Side-chain swaps in a nanobody directed at a Nitrosarchaeum protein

The target is the Nitrosopumilus output domain-containing protein from Nitrosarchaeum.

Target sequence, possibly a single domain: MRDFESGQSQKKYQDTISQTIETSLIDLYGINGYKSIIQAMMKECDKSEKEITGNYELFSSMIQRIFGKIGDSKILEPIKMEINKIQDINMISQT

Starting nanobody, numbered sequentially along the chain: DVQLQESGGGSVQAGGSLTLSCTASGLGISFYNMGWYRQAPGKERELIATIYLNVLTEYKDSVQGRFIITRDNTGDNTKSTVTLQMNRLKPEDTAVYYCNTRSWRTGTETWGQGTRVTVSS

Predicted starting complex, target first:
Amino acid sequence: MRDFESGQSQKKYQDTISQTIETSLIDLYGINGYKSIIQAMMKECDKSEKEITGNYELFSSMIQRIFGKIGDSKILEPIKMEINKIQDINMISQT
Amino acid sequence: DVQLQESGGGSVQAGGSLTLSCTASGLGISFYNMGWYRQAPGKERELIATIYLNVLTEYKDSVQGRFIITRDNTGDNTKSTVTLQMNRLKPEDTAVYYCNTRSWRTGTETWGQGTRVTVSS
Repeated sequence: MRDFESGQSQKKYQDTISQTIETSLIDLYGINGYKSIIQAMMKECDKSEKEITGNYELFSSMIQRIFGKIGDSKILEPIKMEINKIQDINMISQT
Repeated sequence: DVQLQESGGGSVQAGGSLTLSCTASGLGISFYNMGWYRQAPGKERELIATIYLNVLTEYKDSVQGRFIITRDNTGDNTKSTVTLQMNRLKPEDTAVYYCNTRSWRTGTETWGQGTRVTVSS
């Protein structure tokens, strides 16, 4: 019964989102840019890195708070296609 | 509270370069966004450069490609130094330049006292 537990499926989805965000931000702004963003978010949210990056709604809201409109164009738009693919696959698997 | 100290202003001939510096002190200062404004005689203060954390920069079109904002934070997150490298200066760049911090959490701003830049033709 372990392969259909919603907790394991959700964890796998969250890990995929988290890896995509980490990889994409490092590609865009380097490891130090990624760390600066995530450390600011961890401080504000009192959450772990994975708890933030595995929750795209939280991550995107924090980007808008930190960067305002330039966060949309310089951070969220560049990763939008990859995030949408993962979300679409997850929605289909849960239908 | 955040404390700001600007330096580096002065006089230069057109085409020259100047470097402005701003040291910001405060708890968690590395989590503030920082920027440079300027105010020419008889004009409104205008935003010319912003650095968001230590990640993204944004420039007013009139300085894009000539000015470079950079930032260096201390490891204990209590001091940050922001530098504005100003190249290919023009007489219209003559102004008082102000350093600013802005909390992205609250919107609270702190301002420096200003440093004067004069560019002669």

All structures and changes in binding described here are computed predictions, not laboratory measurements.

1. Tyr52→Arg, in CDR2, scores far below its parent, the starting nanobody. The tyrosine lies against the target's Phe67 and Ile70. Arginine still reaches Phe67 and hydrogen-bonds to its backbone, but leaves Ile70, while the binder's Asn33 and Leu53 lose hold of target Ile66. This hydrophobic surface probably suits an aromatic ring better than a flexible, charged chain.

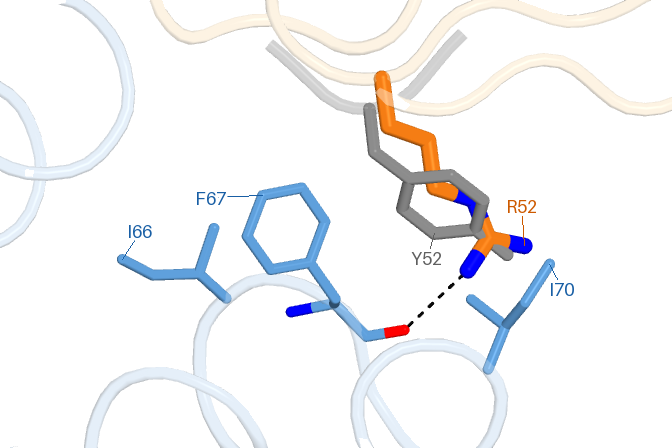
Tyr52→Arg beside target Ile66, Phe67 and Ile70, with the old side chain gray, the new one orange and target residues blue. Only one of the repeated predictions is pictured each time, with dashes for its possible hydrogen bonds; the discussion ignores those that don't recur across predictions.

2. Ser30→Pro + Asn54→Asp + Arg105→Ser is predicted to be tolerated, scoring about level with the parent, and is not carried forward. Proline adds a contact with target Lys43, and aspartate turns a glancing approach to target Ser36 into a hydrogen bond. Serine, however, gives up the arginine's salt bridge to target Glu44. The gains and losses may cancel.

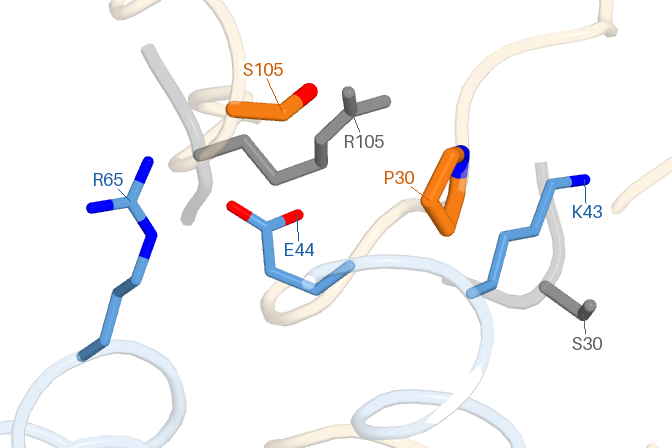
Arg105→Ser and Ser30→Pro with target Lys43, Glu44 and Arg65.

3. With Tyr52→Trp + Leu56→Trp + Trp104→Met + Arg105→Thr, the nanobody is expected to be a much weaker binder. It cannot be placed reliably on the target, so only the old contacts offer clues. Tyr52 and Leu56 both meet target Phe67, where two tryptophans may be too bulky. CDR3 also loses its broad ring and the charge that pairs with target Glu44.

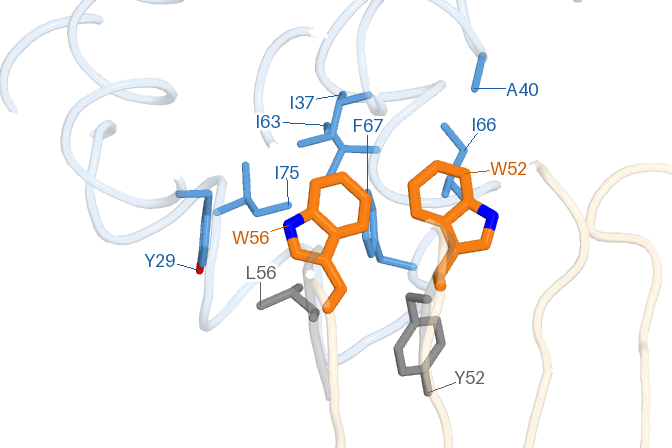
Leu56→Trp and Tyr52→Trp laid onto the parent's pose, near target Tyr29, Ile66, Phe67 and Ile75.

4. Phe31→Ile + Asn33→Leu + Tyr52→Arg + Leu56→Met is predicted to be severely damaging, and no dependable arrangement of the complex emerges. The CDR1 swaps remove a ring resting on target Ala40 and Lys43 and an amide bonded to the backbone of target Ile66. Arg52 is already costly alone and could account for the drop, leaving the other swaps' effects unknown.

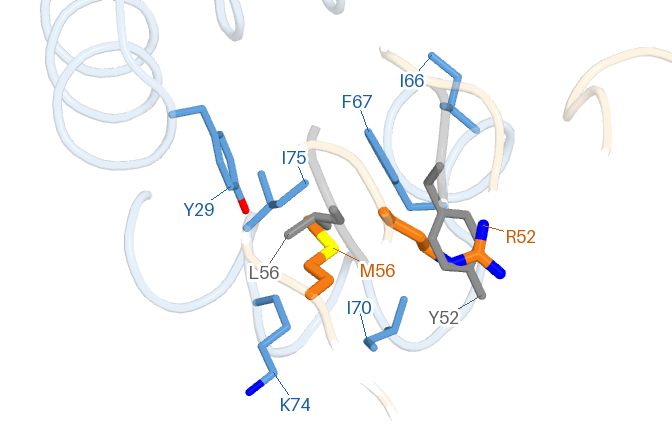
Leu56→Met and Tyr52→Arg among target Tyr29, Phe67, Ile70 and Ile75.

5. The design carrying Phe31→Tyr + Leu53→Arg + Leu56→Phe scores far below the parent, and its position on the target is uncertain. The binder's Leu53 normally sits against target Ala40 and Ile66, neither of which could offset a buried positive charge. Phenylalanine may also fit poorly where Leu56 nestles among target Tyr29, Phe67, Lys74 and Ile75. Neither explanation is tested separately.

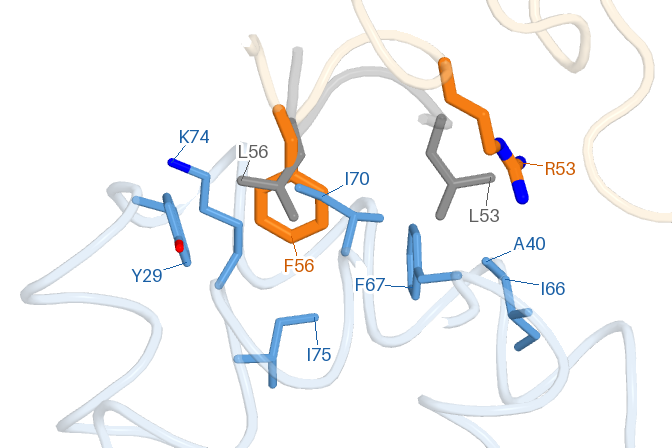
Leu56→Phe and Leu53→Arg with target Tyr29, Ala40, Ile66 and Phe67.

6. Asn33→Val, in CDR1, leaves predicted binding essentially unchanged. Valine cannot make the asparagine's hydrogen bond to the backbone of target Ile66 and finds no lasting contact of its own, although the binder's Leu53 and Leu56 pick up target Phe67 and Ile70, respectively. The hydrogen bond therefore appears dispensable. The starting nanobody remains the parent.

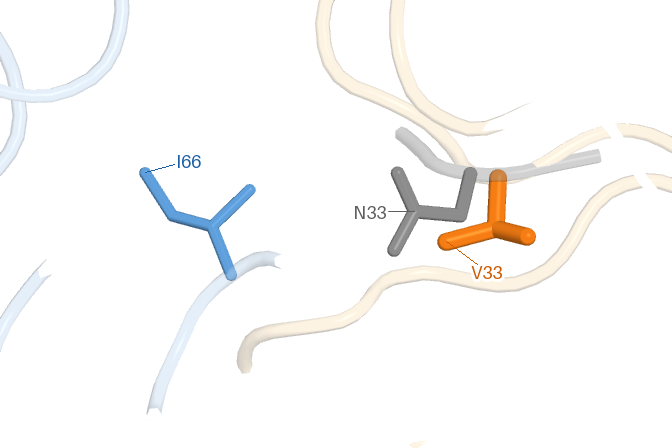
Asn33→Val next to target Ile66.

7. Leu53→Ile + Glu58→Met + Trp104→Gln is expected to give a far weaker binder, for which no trustworthy complex is obtained. In the parent, Trp104 spans target Ala40, Glu44, Met62, Arg65 and Ile66, a partly hydrophobic surface that glutamine may suit poorly. Altered branching at binder position 53, or replacing Glu58 beside target Ile70, could equally be responsible.

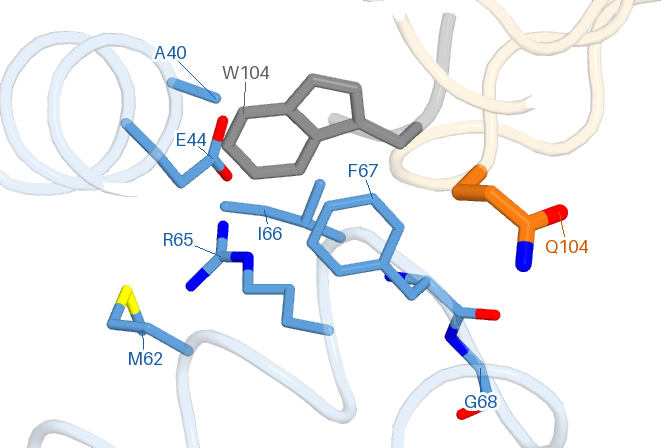
Trp104→Gln with target Ala40, Glu44, Met62, Arg65 and Ile66.

8. Asn54→Asp + Leu56→Ile + Trp104→Ala scores above the parent and replaces it. Asp54 hydrogen-bonds to target Ser36, which the asparagine only grazes. Ile56 keeps the leucine's contacts with target Tyr29, Phe67, Lys74 and Ile75 and adds Ile70. Ala104 retains only target Ile66 from the tryptophan's footprint, so the large ring is not essential here. A better fit of CDR2 plausibly supplies the gain, though no single swap can be credited.

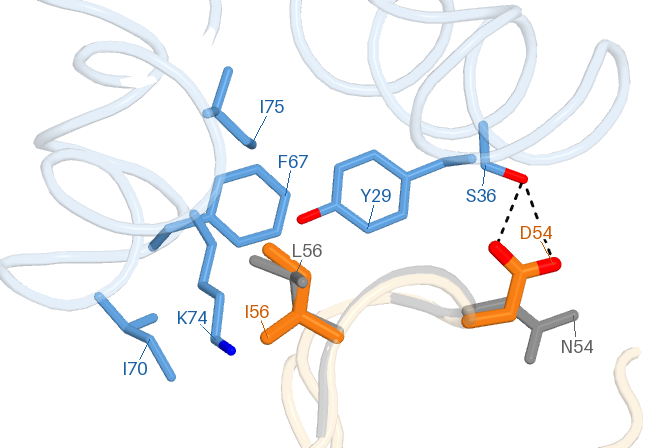
Leu56→Ile and Asn54→Asp with target Tyr29, Ser36, Phe67 and Ile70.

9. Tyr52→Ser is predicted to be highly damaging to the new parent, leaving the nanobody without a well-defined placement. Serine keeps a hydroxyl but lacks the ring that covers target Phe67 and Ile70. Together with design 1, this suggests that the site needs a broad hydrophobic face, which neither a small polar residue nor a long charged one provides.

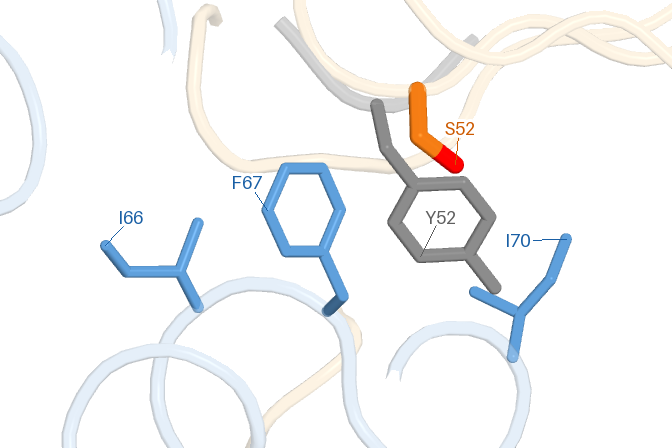
Tyr52→Ser beside target Ile66, Phe67 and Ile70.

10. With Ser30→Pro alone, the design is expected to be a stronger binder, and it becomes the parent. Neither serine nor proline touches the target consistently here, but the neighbouring CDR1 contacts change. The binder's Phe31 leaves target Gln39, Ala40 and Lys43, its Ile29 reaches Glu44, and its Tyr32 settles against Ala40 and hydrogen-bonds to Glu44. Proline restricts the backbone, so it probably acts by reshaping the loop. Its presence in the neutral design 2 suggests that the net benefit depends on the accompanying residues.

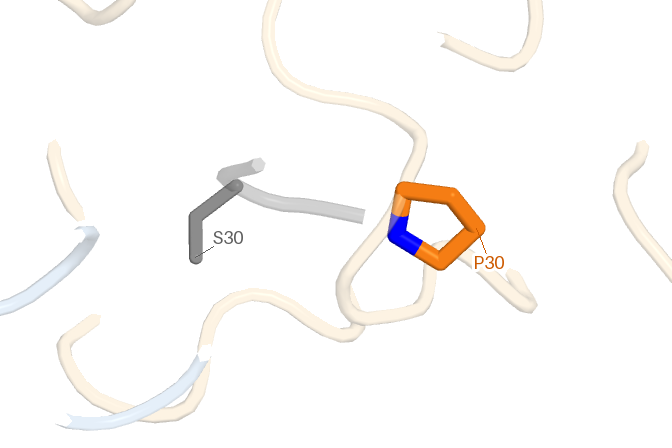
Ser30→Pro, with the old binder laid onto the new pose and no target residue near enough to draw.

11. Tyr32→Asp + Leu53→Tyr + Asp54→Gln + Glu58→Asp scores far below the parent and yields no credible binding geometry. Asp32 would put a negative charge near target Glu44, the tyrosine's hydrogen-bond partner. Tyr53 may crowd the space that leucine fills among target Ile37, Ala40, Ile66 and Phe67. The remaining swaps alter the reach of side chains that meet target Ser36 and Ile70, so several causes are possible.

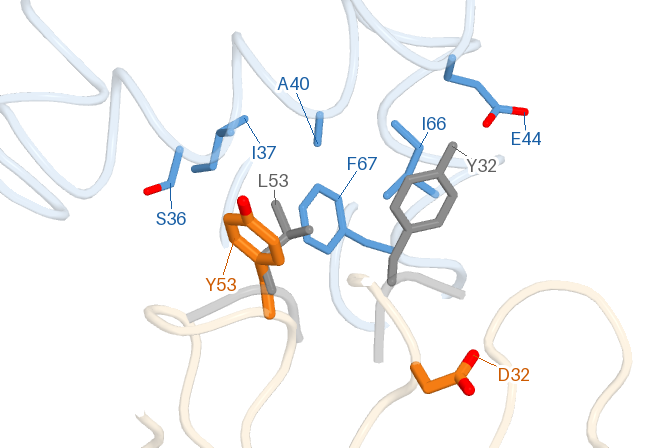
Leu53→Tyr and Tyr32→Asp with target Ile37, Ala40, Glu44 and Ile66.

12. Gly28→Asp + Ser103→Asn + Ala104→Trp + Arg105→Ser is predicted to be advantageous, and all four swaps are carried forward. Asp28 forms a new salt bridge with target Lys43. Where alanine now only brushes target Arg65, the restored tryptophan covers Ala40, Glu44, Met62 and Ile66. Ser105 exchanges a salt bridge to target Glu44 for a hydrogen bond and removes a positive charge near target Arg65, while Asn103 makes no persistent contact. The binder's Pro30 and Phe31 come against target Lys43 as its Ile29 and Tyr32 give up their recent gains. Better charge matching and wider packing may both contribute.

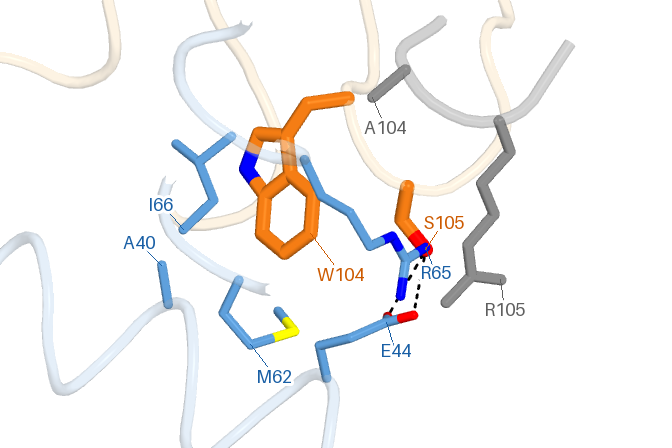
Ala104→Trp and Arg105→Ser with target Ala40, Glu44, Met62, Arg65 and Ile66.

13. Asn33→Phe + Tyr52→Phe + Leu53→Gln + Ser105→Tyr is expected to make a much weaker binder, whose orientation on the target is unresolved. Glutamine brings a polar amide to the leucine's place against target Ile37 and Ile66, and large rings replace small hydrogen-bonding residues at binder positions 33 and 105. Phe52 preserves the aromatic ring, but in this company the value of the tyrosine hydroxyl cannot be judged.

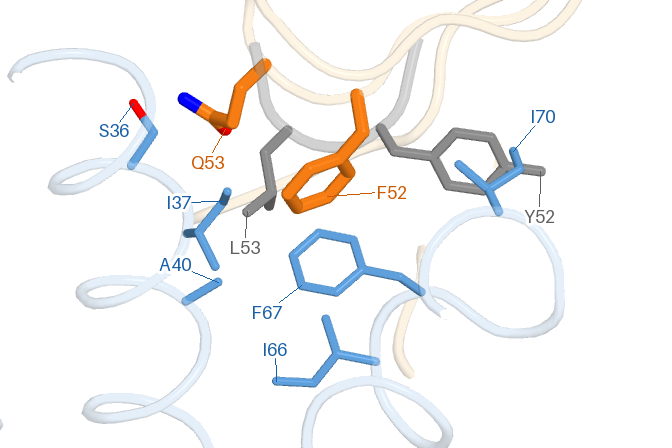
Leu53→Gln and Tyr52→Phe near target Ile37, Ile66, Phe67 and Ile70.

14. The combination Asp28→His + Phe31→Leu + Tyr52→Ser + Ser105→Asp scores far below the parent, with no reliable structure to inspect. Ser52 may be sufficient cause, given design 9. The charges also look less suitable: histidine removes the carboxylate paired with target Lys43, and Asp105 introduces one where serine bonds to the acidic target Glu44.

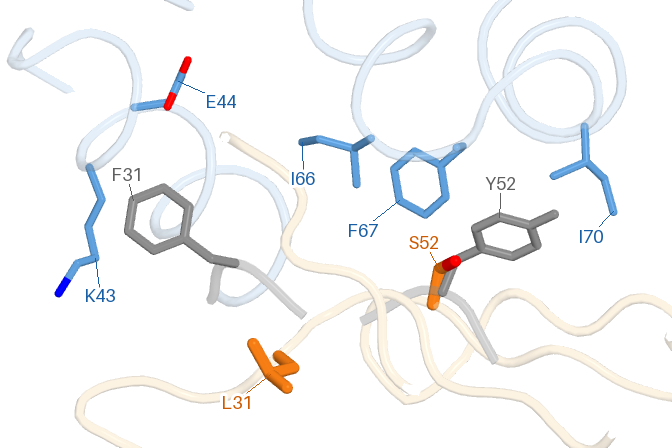
Tyr52→Ser and Phe31→Leu laid onto the parent's pose, with target Lys43, Glu44, Phe67 and Ile70.

15. Asn33→Tyr scores below the parent. The hydrogen bond to the backbone of target Ile66 disappears, the tyrosine finds no stable partner, and the nanobody shifts. Its Trp104 now bonds to that backbone and its Tyr32 to target Glu44, but its Asp28 and Phe31 separate from target Lys43. Since valine loses the same hydrogen bond without penalty in design 6, the ring's bulk is the likelier cause.

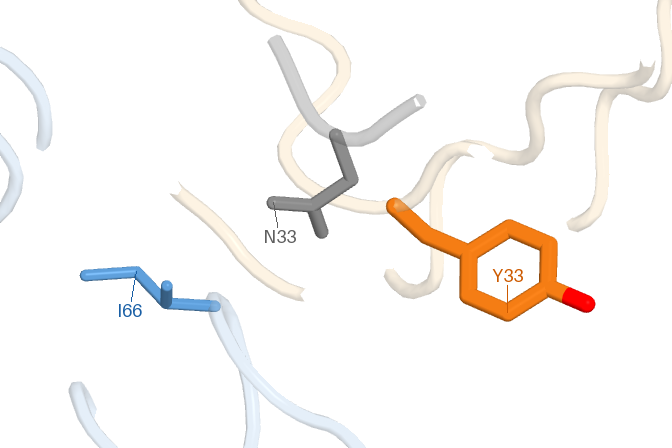
Asn33→Tyr next to target Ile66.

16. Phe31→Trp + Ile56→Thr + Ser105→Leu is predicted to be strongly damaging, and the complex cannot be modelled with confidence. Threonine is smaller and more polar than the isoleucine lodged among target Tyr29, Phe67, Ile70, Lys74 and Ile75. Leucine cannot hydrogen-bond to target Glu44 as serine does, and tryptophan may crowd target Lys43 and Glu44. Their individual shares are unknown.

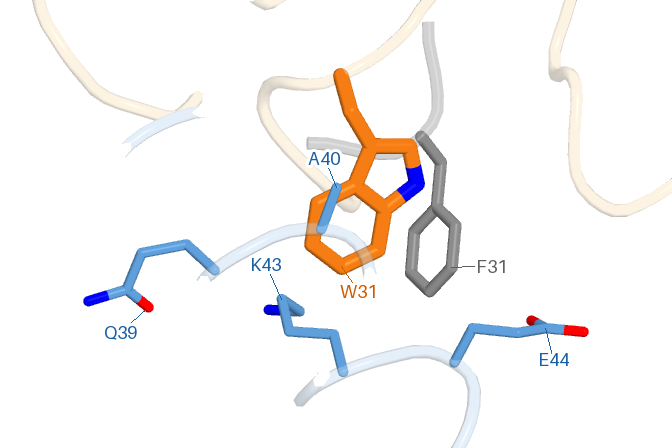
Phe31→Trp laid onto the parent's pose, beside target Gln39, Ala40, Lys43 and Glu44.

Design 12 is the best overall. It has a confidently modelled interface and is expected to be a far stronger binder than the starting nanobody, from which it differs by Gly28→Asp + Ser30→Pro + Asn54→Asp + Leu56→Ile + Ser103→Asn + Arg105→Ser.

Final sequence: DVQLQESGGGSVQAGGSLTLSCTASGLDIPFYNMGWYRQAPGKERELIATIYLDVITEYKDSVQGRFIITRDNTGDNTKSTVTLQMNRLKPEDTAVYYCNTRNWSTGTETWGQGTRVTVSS

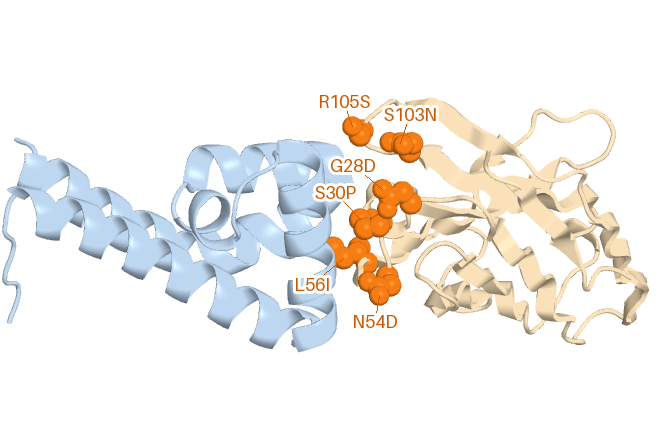
The final complex, with the target pale blue, the binder pale orange and side chains that differ from the start as orange spheres.

Against this helical target surface, the predictions favor a hydrophobic core supplied by CDR2. The clearest preference is for the binder's aromatic Tyr52 over target Phe67 and Ile70. Beside it, the aliphatic Leu53, Val55 and Ile56 cover the patch around target Tyr29, Ile37, Ile66 and Ile75, and Glu58 leans on target Ile70. In CDR3, Trp104 extends the packing to target Ala40 and Met62, although a design with alanine there also scores well.

Around this core, the favored design offers complementary polar groups: Asp28 for target Lys43, Asp54 for target Ser36 and a small, neutral Ser105 for target Glu44, each supported only in combination with other swaps. Pro30 has a predicted benefit of its own, probably through the shape of CDR1, and in the final design it lies with Phe31 against target Lys43.

The predictions disfavor arginine or serine at binder position 52 and a bulky tyrosine at 33, where compact asparagine or valine is acceptable. Polar, charged or aromatic replacements at binder positions 53 and 56 also appear best avoided, though that evidence comes entirely from designs with several swaps.